# Reading a minibinder interface on a bacterial Fido domain

The surface this binder covers is mostly helical, with exposed hydrophobic side chains lying among many acidic ones. It belongs to a bacterial Fido domain-containing protein.

Target sequence: MSPKFLSLDDILFIHGEEIITAGGEPNIRDMEGIKACIESPKTTFDGVYLLDLYGMAAAYVSCFVFRHPFIDGNKRTALASCLTFLYLNGFEVNEEHEEELADLVVDLVTKKIDTDFLSDFLRTRSSPIS

Starting minibinder, 94 residues: MSRRERLLKKLARRYGYTFESEEGGIIKFKKTDEYSGITYYVYVRYDDDDDDDDDDDNLYIDVSTDDDSEDARRNARIIYATVRRLFRRLLRRQ

Folding the sequences together gives this model.
Amino acid sequence: MSPKFLSLDDILFIHGEEIITAGGEPNIRDMEGIKACIESPKTTFDGVYLLDLYGMAAAYVSCFVFRHPFIDGNKRTALASCLTFLYLNGFEVNEEHEEELADLVVDLVTKKIDTDFLSDFLRTRSSPIS
Amino acid sequence: MSRRERLLKKLARRYGYTFESEEGGIIKFKKTDEYSGITYYVYVRYDDDDDDDDDDDNLYIDVSTDDDSEDARRNARIIYATVRRLFRRLLRRQ
């Protein structure tokens, strides 16, 4: 089954909704950075994706938090994009784990964990959409 | 109309969704993409009018489209996931 990836329009929609809800500057600092983040999960070798679904979700997070392409809302957009990508592909992180996931995004920014740790968390805490 | 309903209408309008109807406690918004001509509908219902019960079971959100293409269904799912996450956050943070 081929993964369903987020488009530029999807990311801009998600970011806009996060800004409306929680506040912040809506403008984009680095559009090319956003485009790079859209491509980061799609890395292939010999025509095969290198990352599994959860690695792809974690790649969105890492890219947004470290490239920081928005003026505000990079962590929120990273988390929301991760969850939306999983949902689009038939999986969700249970609500009881979403606060823990938000804390892990902060831990990723501060280098307490790495992307592989985040990927493993997503793999073990996601369930098929009922 | 509750404070949350006013906020929902304000948010929908900012992103180009227009109010269409309110029937049976369900508020319906729509947006037509000007390039594709595809219309997306967002249905929102919140049954409790601020008594002490802030249960998630009282929140209904659905997104549909008048086009059965794979792209339209995909976009509807993205809208749903985004709107559901944001509204649940608003209800939990009051």

The binder's second helix supplies most of the interface, lying against target F13, L83, T84, Y87 and L88 while its arginines pair with nearby acids. The first helix touches target E17 and I20. All structures and binding outcomes here are computed, not measured.

Each candidate is compared with the parent sequence, the best design so far. Mutations always refer to the binder.

## 1. I78A+L86Y

Should you prioritize I78A+L86Y when choosing binders to make?

Result: No, predicted binding falls. In the parent sequence, I78 rests against target D10, T84 and L88, and binder L86 against target E17 and T21. The candidate has no reliable modelled pose. Alanine may leave a gap, or tyrosine may crowd its site, but their effects cannot be separated.

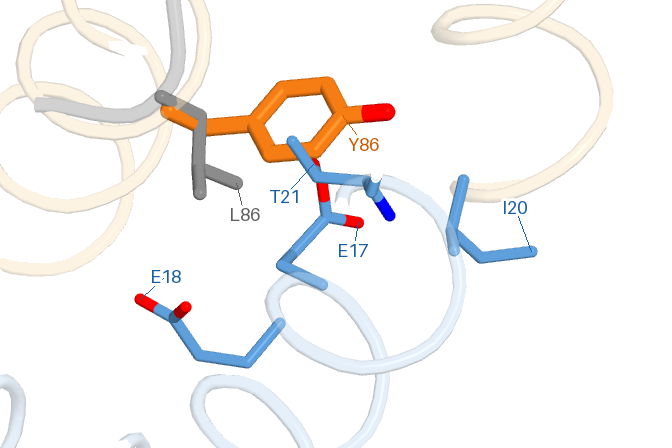
L86Y laid onto the earlier pose, with the old side chain gray, the new one orange, and target E17, E18, I20 and T21 blue. These views use one predicted model apiece and draw its polar contacts as dashes; the text follows the consensus of the predictions, so the two can differ.

## 2. R85I+L86N

How does predicted affinity change with R85I+L86N?

Result: It falls. Binder R85 originally lies against target A80 and L83, and the new contacts are uncertain. Isoleucine could suit those nonpolar partners, whereas asparagine removes the leucine surface that covered target E17 and T21. Chemistry casts suspicion on L86N, though this pair cannot prove it.

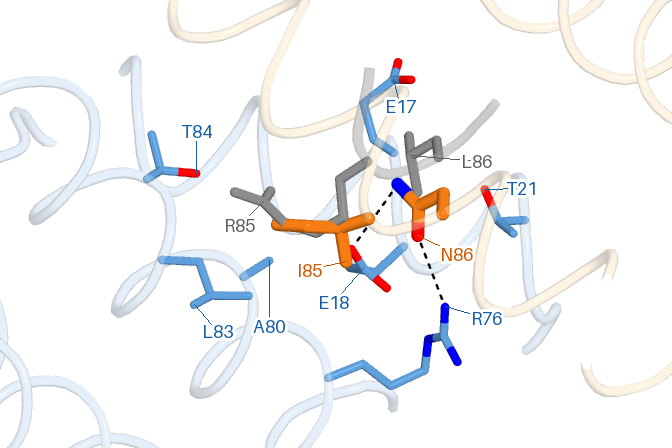
R85I+L86N near target E17, T21, A80 and L83.

## 3. R85P

How would you characterise the impact of R85P on the bound state?

Result: The modelled bound state is destabilised, with no dependable pose. Position 85 lies within the main binding helix. Proline cannot donate a backbone hydrogen bond, so it probably distorts the helix where it meets target A80 and L83.

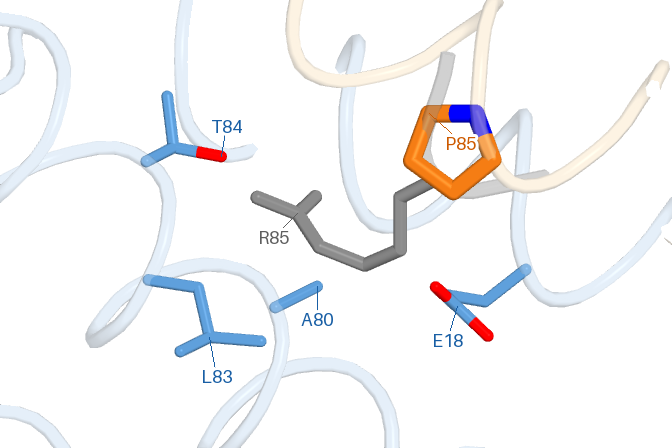
R85P near target E18, A80, L83 and T84.

## 4. R85Q+R88I

After R85Q+R88I, how well is this binder expected to bind?

Result: Probably less well than before. Two positive charges leave a helix that faces an acidic surface, and isoleucine cannot reproduce the salt bridge from binder R88 to target E95. That is a plausible cost, although the candidate cannot be placed reliably enough to check.

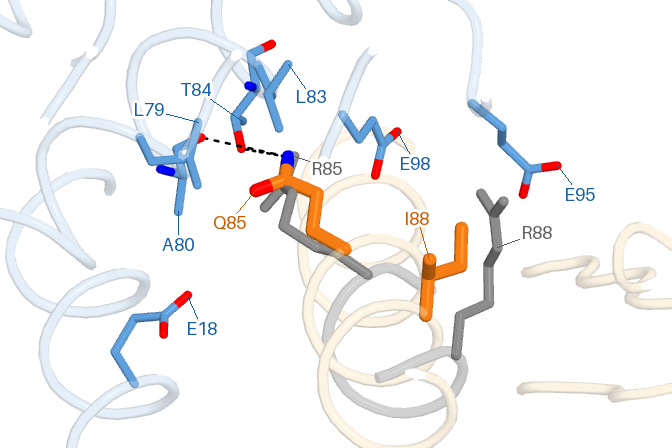
R85Q+R88I near target A80, L83, E95 and E98.

## 5. I78K+L86R

Does the I78K+L86R candidate lose affinity for the target?

Result: Yes, predicted affinity is lost, and the pose is uncertain. Both mutations put charge where the second helix used hydrophobic side chains, against target L88 and T21 among others. Acids lie nearby, but pairing with them may not repay the cost of stripping water from lysine and arginine.

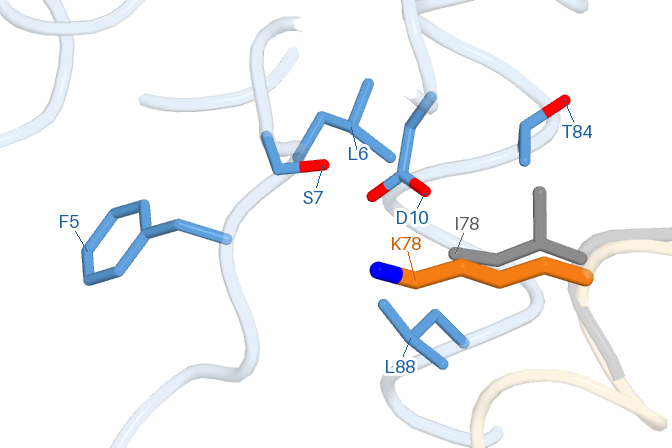
I78K laid onto the earlier pose, near target D10, T84 and L88.

## 6. Y80W

Is predicted binding lower or higher after Y80W?

Result: Lower. Binder Y80, on the second helix, leans against target Y87. Tryptophan is also aromatic, yet no convincing pose emerges, suggesting that tyrosine's shape or hydroxyl matters here.

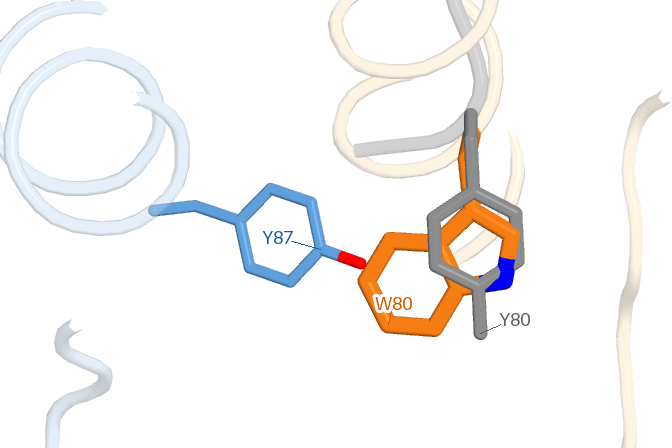
Y80W beside target Y87.

## 7. D56Y+R89E

Does D56Y+R89E deserve priority among binders to make?

Result: No, computed binding falls. D56Y removes a loop charge close to the similarly charged target E95, which might seem helpful. R89E, however, replaces the salt bridge to target E18 with a likely repulsion. That could outweigh any benefit, though no trustworthy pose shows it.

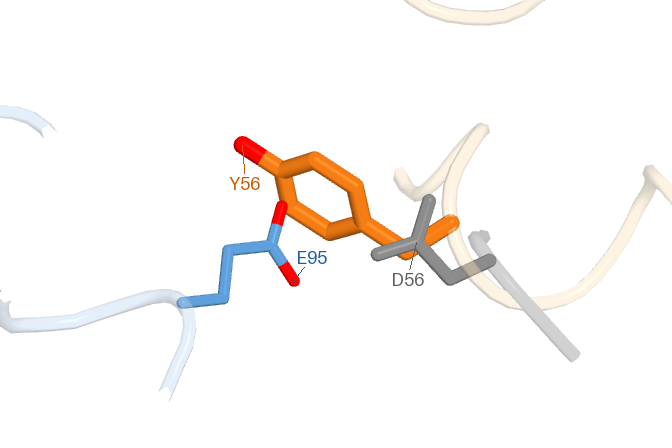
D56Y laid onto the earlier pose, beside target E95.

## 8. R74Y+R88Y

What happens to predicted affinity with R74Y+R88Y?

Result: It falls, and the starting design remains the parent sequence. Binder R74 pairs with target D10 and hydrogen-bonds to the backbone of target F5, while binder R88 pairs with target E95. The tyrosines' placement is unresolved, but losing charged anchors toward both ends of the helix may be too costly.

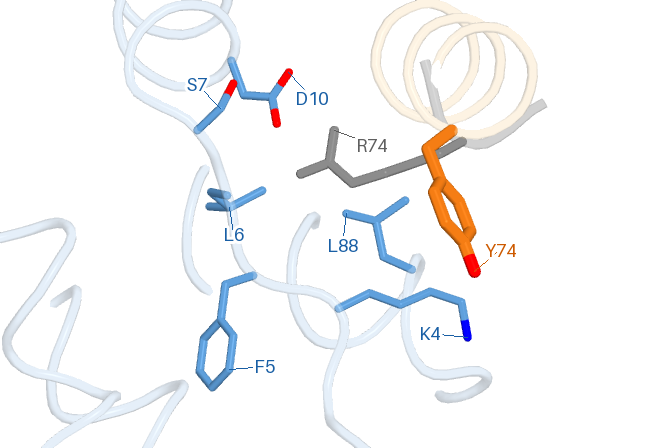
R74Y near target F5, D10 and L88.

## 9. A81V

What does A81V do to the bound state?

Result: Its predicted stability is essentially unaltered, so the mutation is not kept. Alanine in the middle of the binding helix touches target Y87, and valine also reaches target L83 and T84. There appears to be room here, but extra contact brings no evident gain.

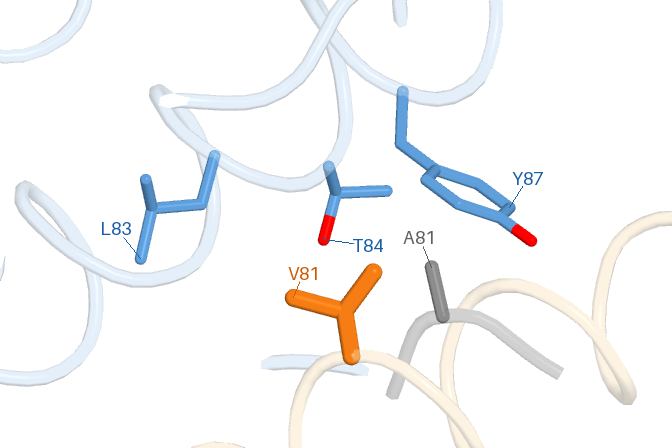
A81V near target L83, T84 and Y87.

## 10. L11F+R85K

How well is the binder expected to bind after L11F+R85K?

Result: Probably less well. Binder L11, on the first helix, only grazes target I20, and phenylalanine adds bulk there. Lysine keeps the charge at 85 but changes the shape offered to target A80 and L83. Without a credible pose, the contacts do not explain the loss.

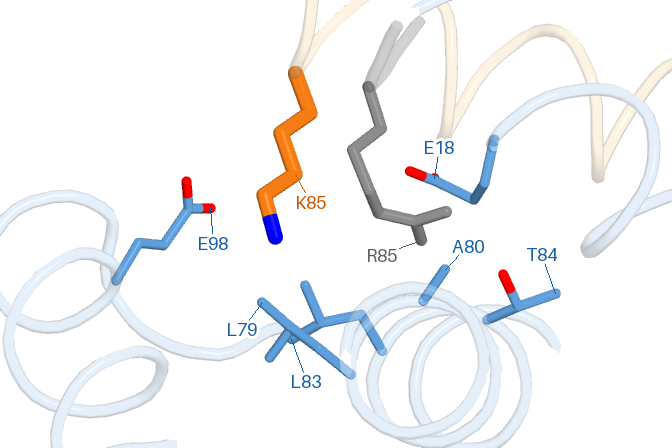
R85K near target E18, A80, L83 and E98.

## 11. R74H+T82V

Does the R74H+T82V candidate lose affinity?

Result: No, it gains predicted affinity and becomes the parent sequence. Histidine gives up arginine's salt bridge to target D10 and its backbone bond to target F5. Instead it hydrogen-bonds to D10 and rests against it, still touching target L88.

Valine keeps threonine's contacts with target F13 and E17 while swapping a hydroxyl for a methyl, which plausibly suits the phenylalanine ring. Elsewhere, binder R85 gains a salt bridge to target E98, and binder I78 loses touch with target T84. Neither mutation can claim the gain alone.

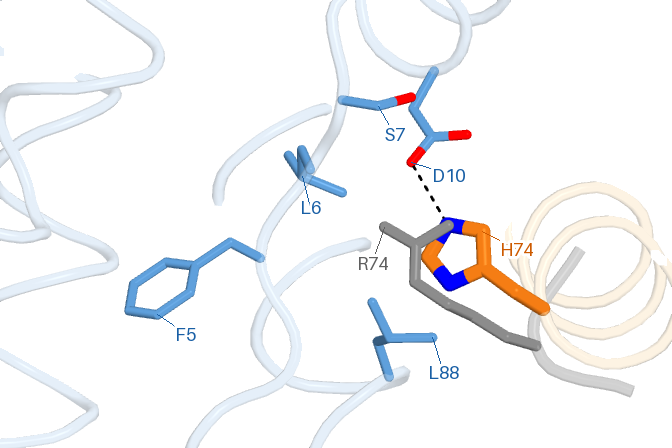
R74H near target F5, D10 and L88.

## 12. Y80L+A81L

Is computed binding lower or higher after Y80L+A81L?

Result: Lower, so the pair is dropped. Both positions contact target Y87 in the parent sequence, and the candidate has no clear pose. Since position 81 accepted valine and position 80 did poorly with tryptophan, losing the tyrosine is the likelier cause, though that is an inference.

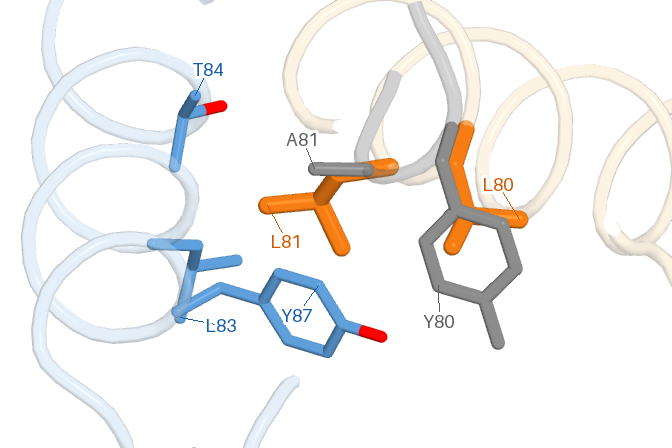
Y80L+A81L near target L83, T84 and Y87.

## 13. Y15L+I78V

Should you prioritize Y15L+I78V?

Result: Yes, predicted binding rises greatly, and both mutations are carried forward. On the first helix, leucine still covers target E17 and I20, without tyrosine's hydrogen bond to target T21. On the second, valine keeps target F13 and L88 as partners but trades D10 for T84.

Smaller hydrophobic side chains may let the helices settle more comfortably, though the credit cannot be divided. The gain comes even as binder R85 loses contact with target L83 and E98, and binder L90 with target T21.

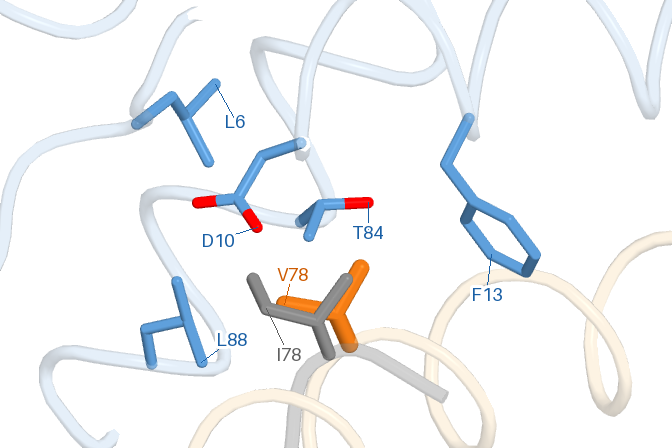
I78V near target D10, F13, T84 and L88.

## 14. R77A

How does predicted affinity respond to R77A?

Result: It holds steady, and the parent sequence stays. Binder R77 hydrogen-bonds to the backbone of target Y87 and L88 but sits near the positive target K4. Alanine removes both the bonds and the repulsion, only brushing the surface, while binder R85 regains its bridge to target E98. These effects may cancel.

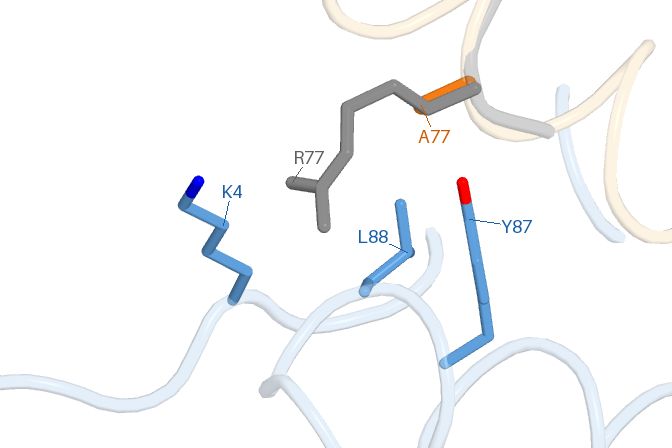
R77A near target K4, Y87 and L88.

## 15. R14H

How does R14H affect the bound state?

Result: The modelled bound state is destabilised, so arginine stays. Binder R14 reaches from the first helix to lie along target I20 and hydrogen-bond to its backbone. Histidine scarcely reaches that residue, and binder L86 also loses contact with target E17. Side-chain length seems to matter at 14.

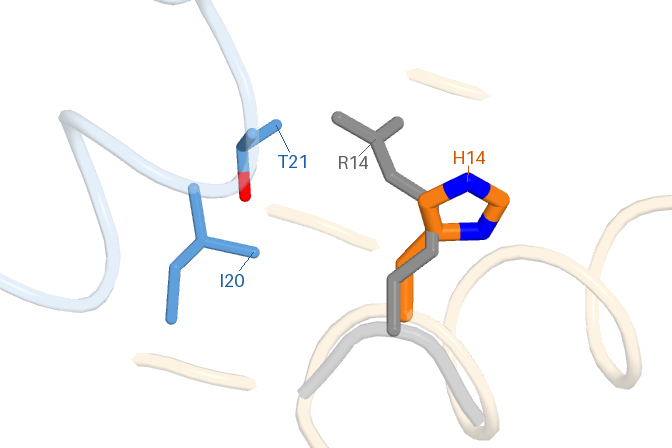
R14H beside target I20 and T21.

## 16. R85I

After R85I alone, how well is this binder expected to bind?

Result: Probably better than before, and it becomes the parent sequence. Isoleucine sacrifices the salt bridge that arginine now makes with target E18, but touches target L83 as well as A80. A hydrophobic side chain plausibly suits this nonpolar patch. Binder R84 and R88 also gain salt bridges to target E98.

Candidate 2 contained the same mutation, which points toward L86N as the problem there, although the surrounding sequence has since changed.

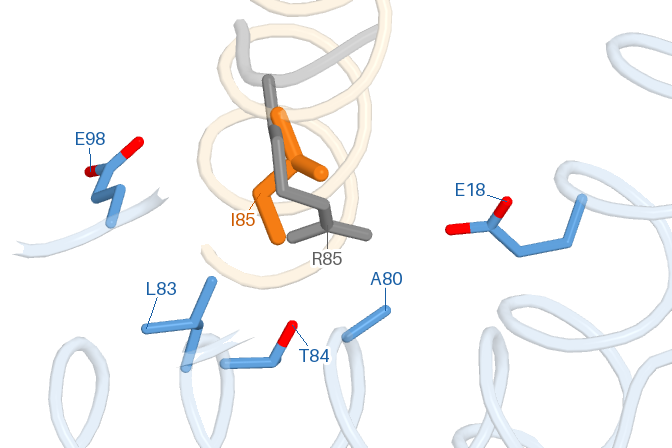
R85I near target E18, A80, L83 and E98.

## 17. D54L

Does the D54L candidate lose affinity?

Result: No, predicted affinity is preserved, and the parent sequence is unchanged. Neither aspartate nor leucine at this loop position makes lasting contact with the target, which probably explains why so different a side chain matters so little.

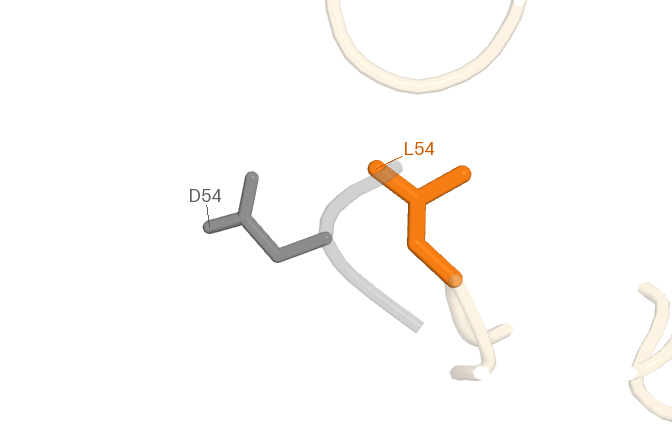
D54L with the old binder laid onto the new pose and no target residue close enough to draw.

## 18. R14K+R77E

Is predicted binding lower or higher after R14K+R77E?

Result: Neither; it is essentially the same, and the pair is not adopted. Lysine keeps the contact and backbone hydrogen bond with target I20 but loses the bond to target T21. Glutamate turns the repulsion from target K4 into a salt bridge while still touching target Y87 and L88. The changes may offset each other, or both may be minor.

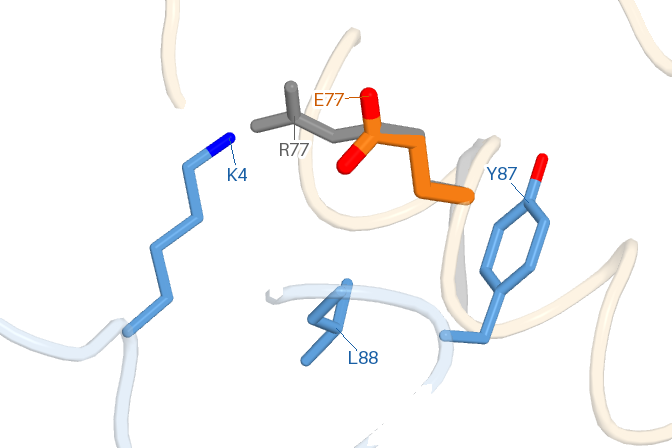
R77E near target K4, Y87 and L88.

## 19. A81K+R88K

Should A81K+R88K take priority when choosing what to make?

Result: There is no particular reason; predicted binding is about the same, so the parent sequence stays. Binder K81 adds target L83 to its contacts with T84 and Y87, again suggesting spare room. Binder K88 preserves the salt bridge to target E95, but neither it nor binder R84 now pairs with target E98. Those bridges may be dispensable, or their loss compensated.

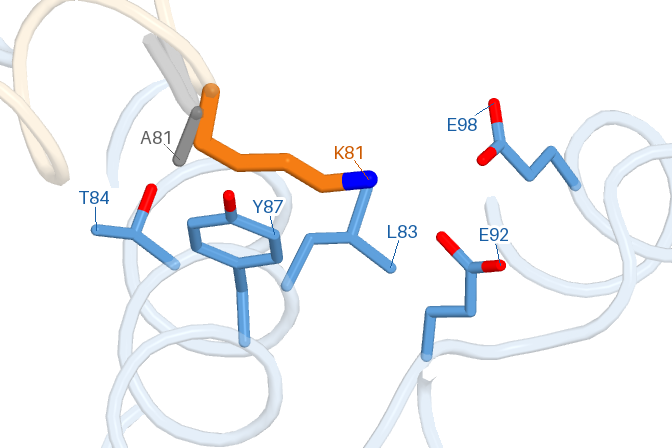
A81K near target L83, T84 and Y87.

## The resulting design

The best design is candidate 16, carrying Y15L+R74H+I78V+T82V+R85I. It is predicted to bind far better than the start, with a confidently modelled interface.

Final sequence: MSRRERLLKKLARRLGYTFESEEGGIIKFKKTDEYSGITYYVYVRYDDDDDDDDDDDNLYIDVSTDDDSEDARHNARVIYAVVRILFRRLLRRQ

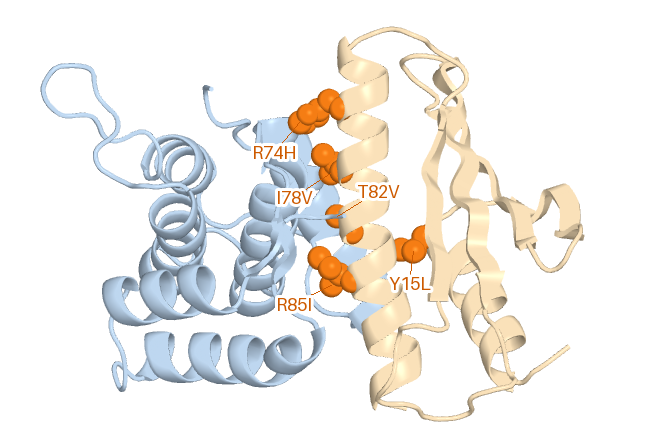
The whole final complex, with the target pale blue, the binder pale orange and side chains that differ from the start as orange spheres.

## What this target wants

The predictions favor a helix with modest hydrophobic side chains along its centre: V78 against target F13, T84 and L88, V82 against target F13 and E17, I85 against target A80 and L83, and L86 against target E17 and T21. Binder L15 extends this surface over target I20. Of the retained mutations, only R85I was tested alone.

Around that centre, they favor a hydrogen bond from H74 to target D10, tyrosine at 80 against target Y87, and a long hydrogen-bond donor at 14 that reaches the backbone of target I20. Positive side chains at binder 84, 88 and 89 complement target E92, E95 and E18, respectively. Binder positions 54, 77 and 81 accept some variety without predicted gain.

The predictions disfavor proline at 85, tryptophan at 80 and histidine at 14. Less certainly, because the evidence comes from paired mutations, they disfavor alanine or lysine at 78, polar or bulky replacements at 86, and removing or reversing the positive charge at 88 and 89.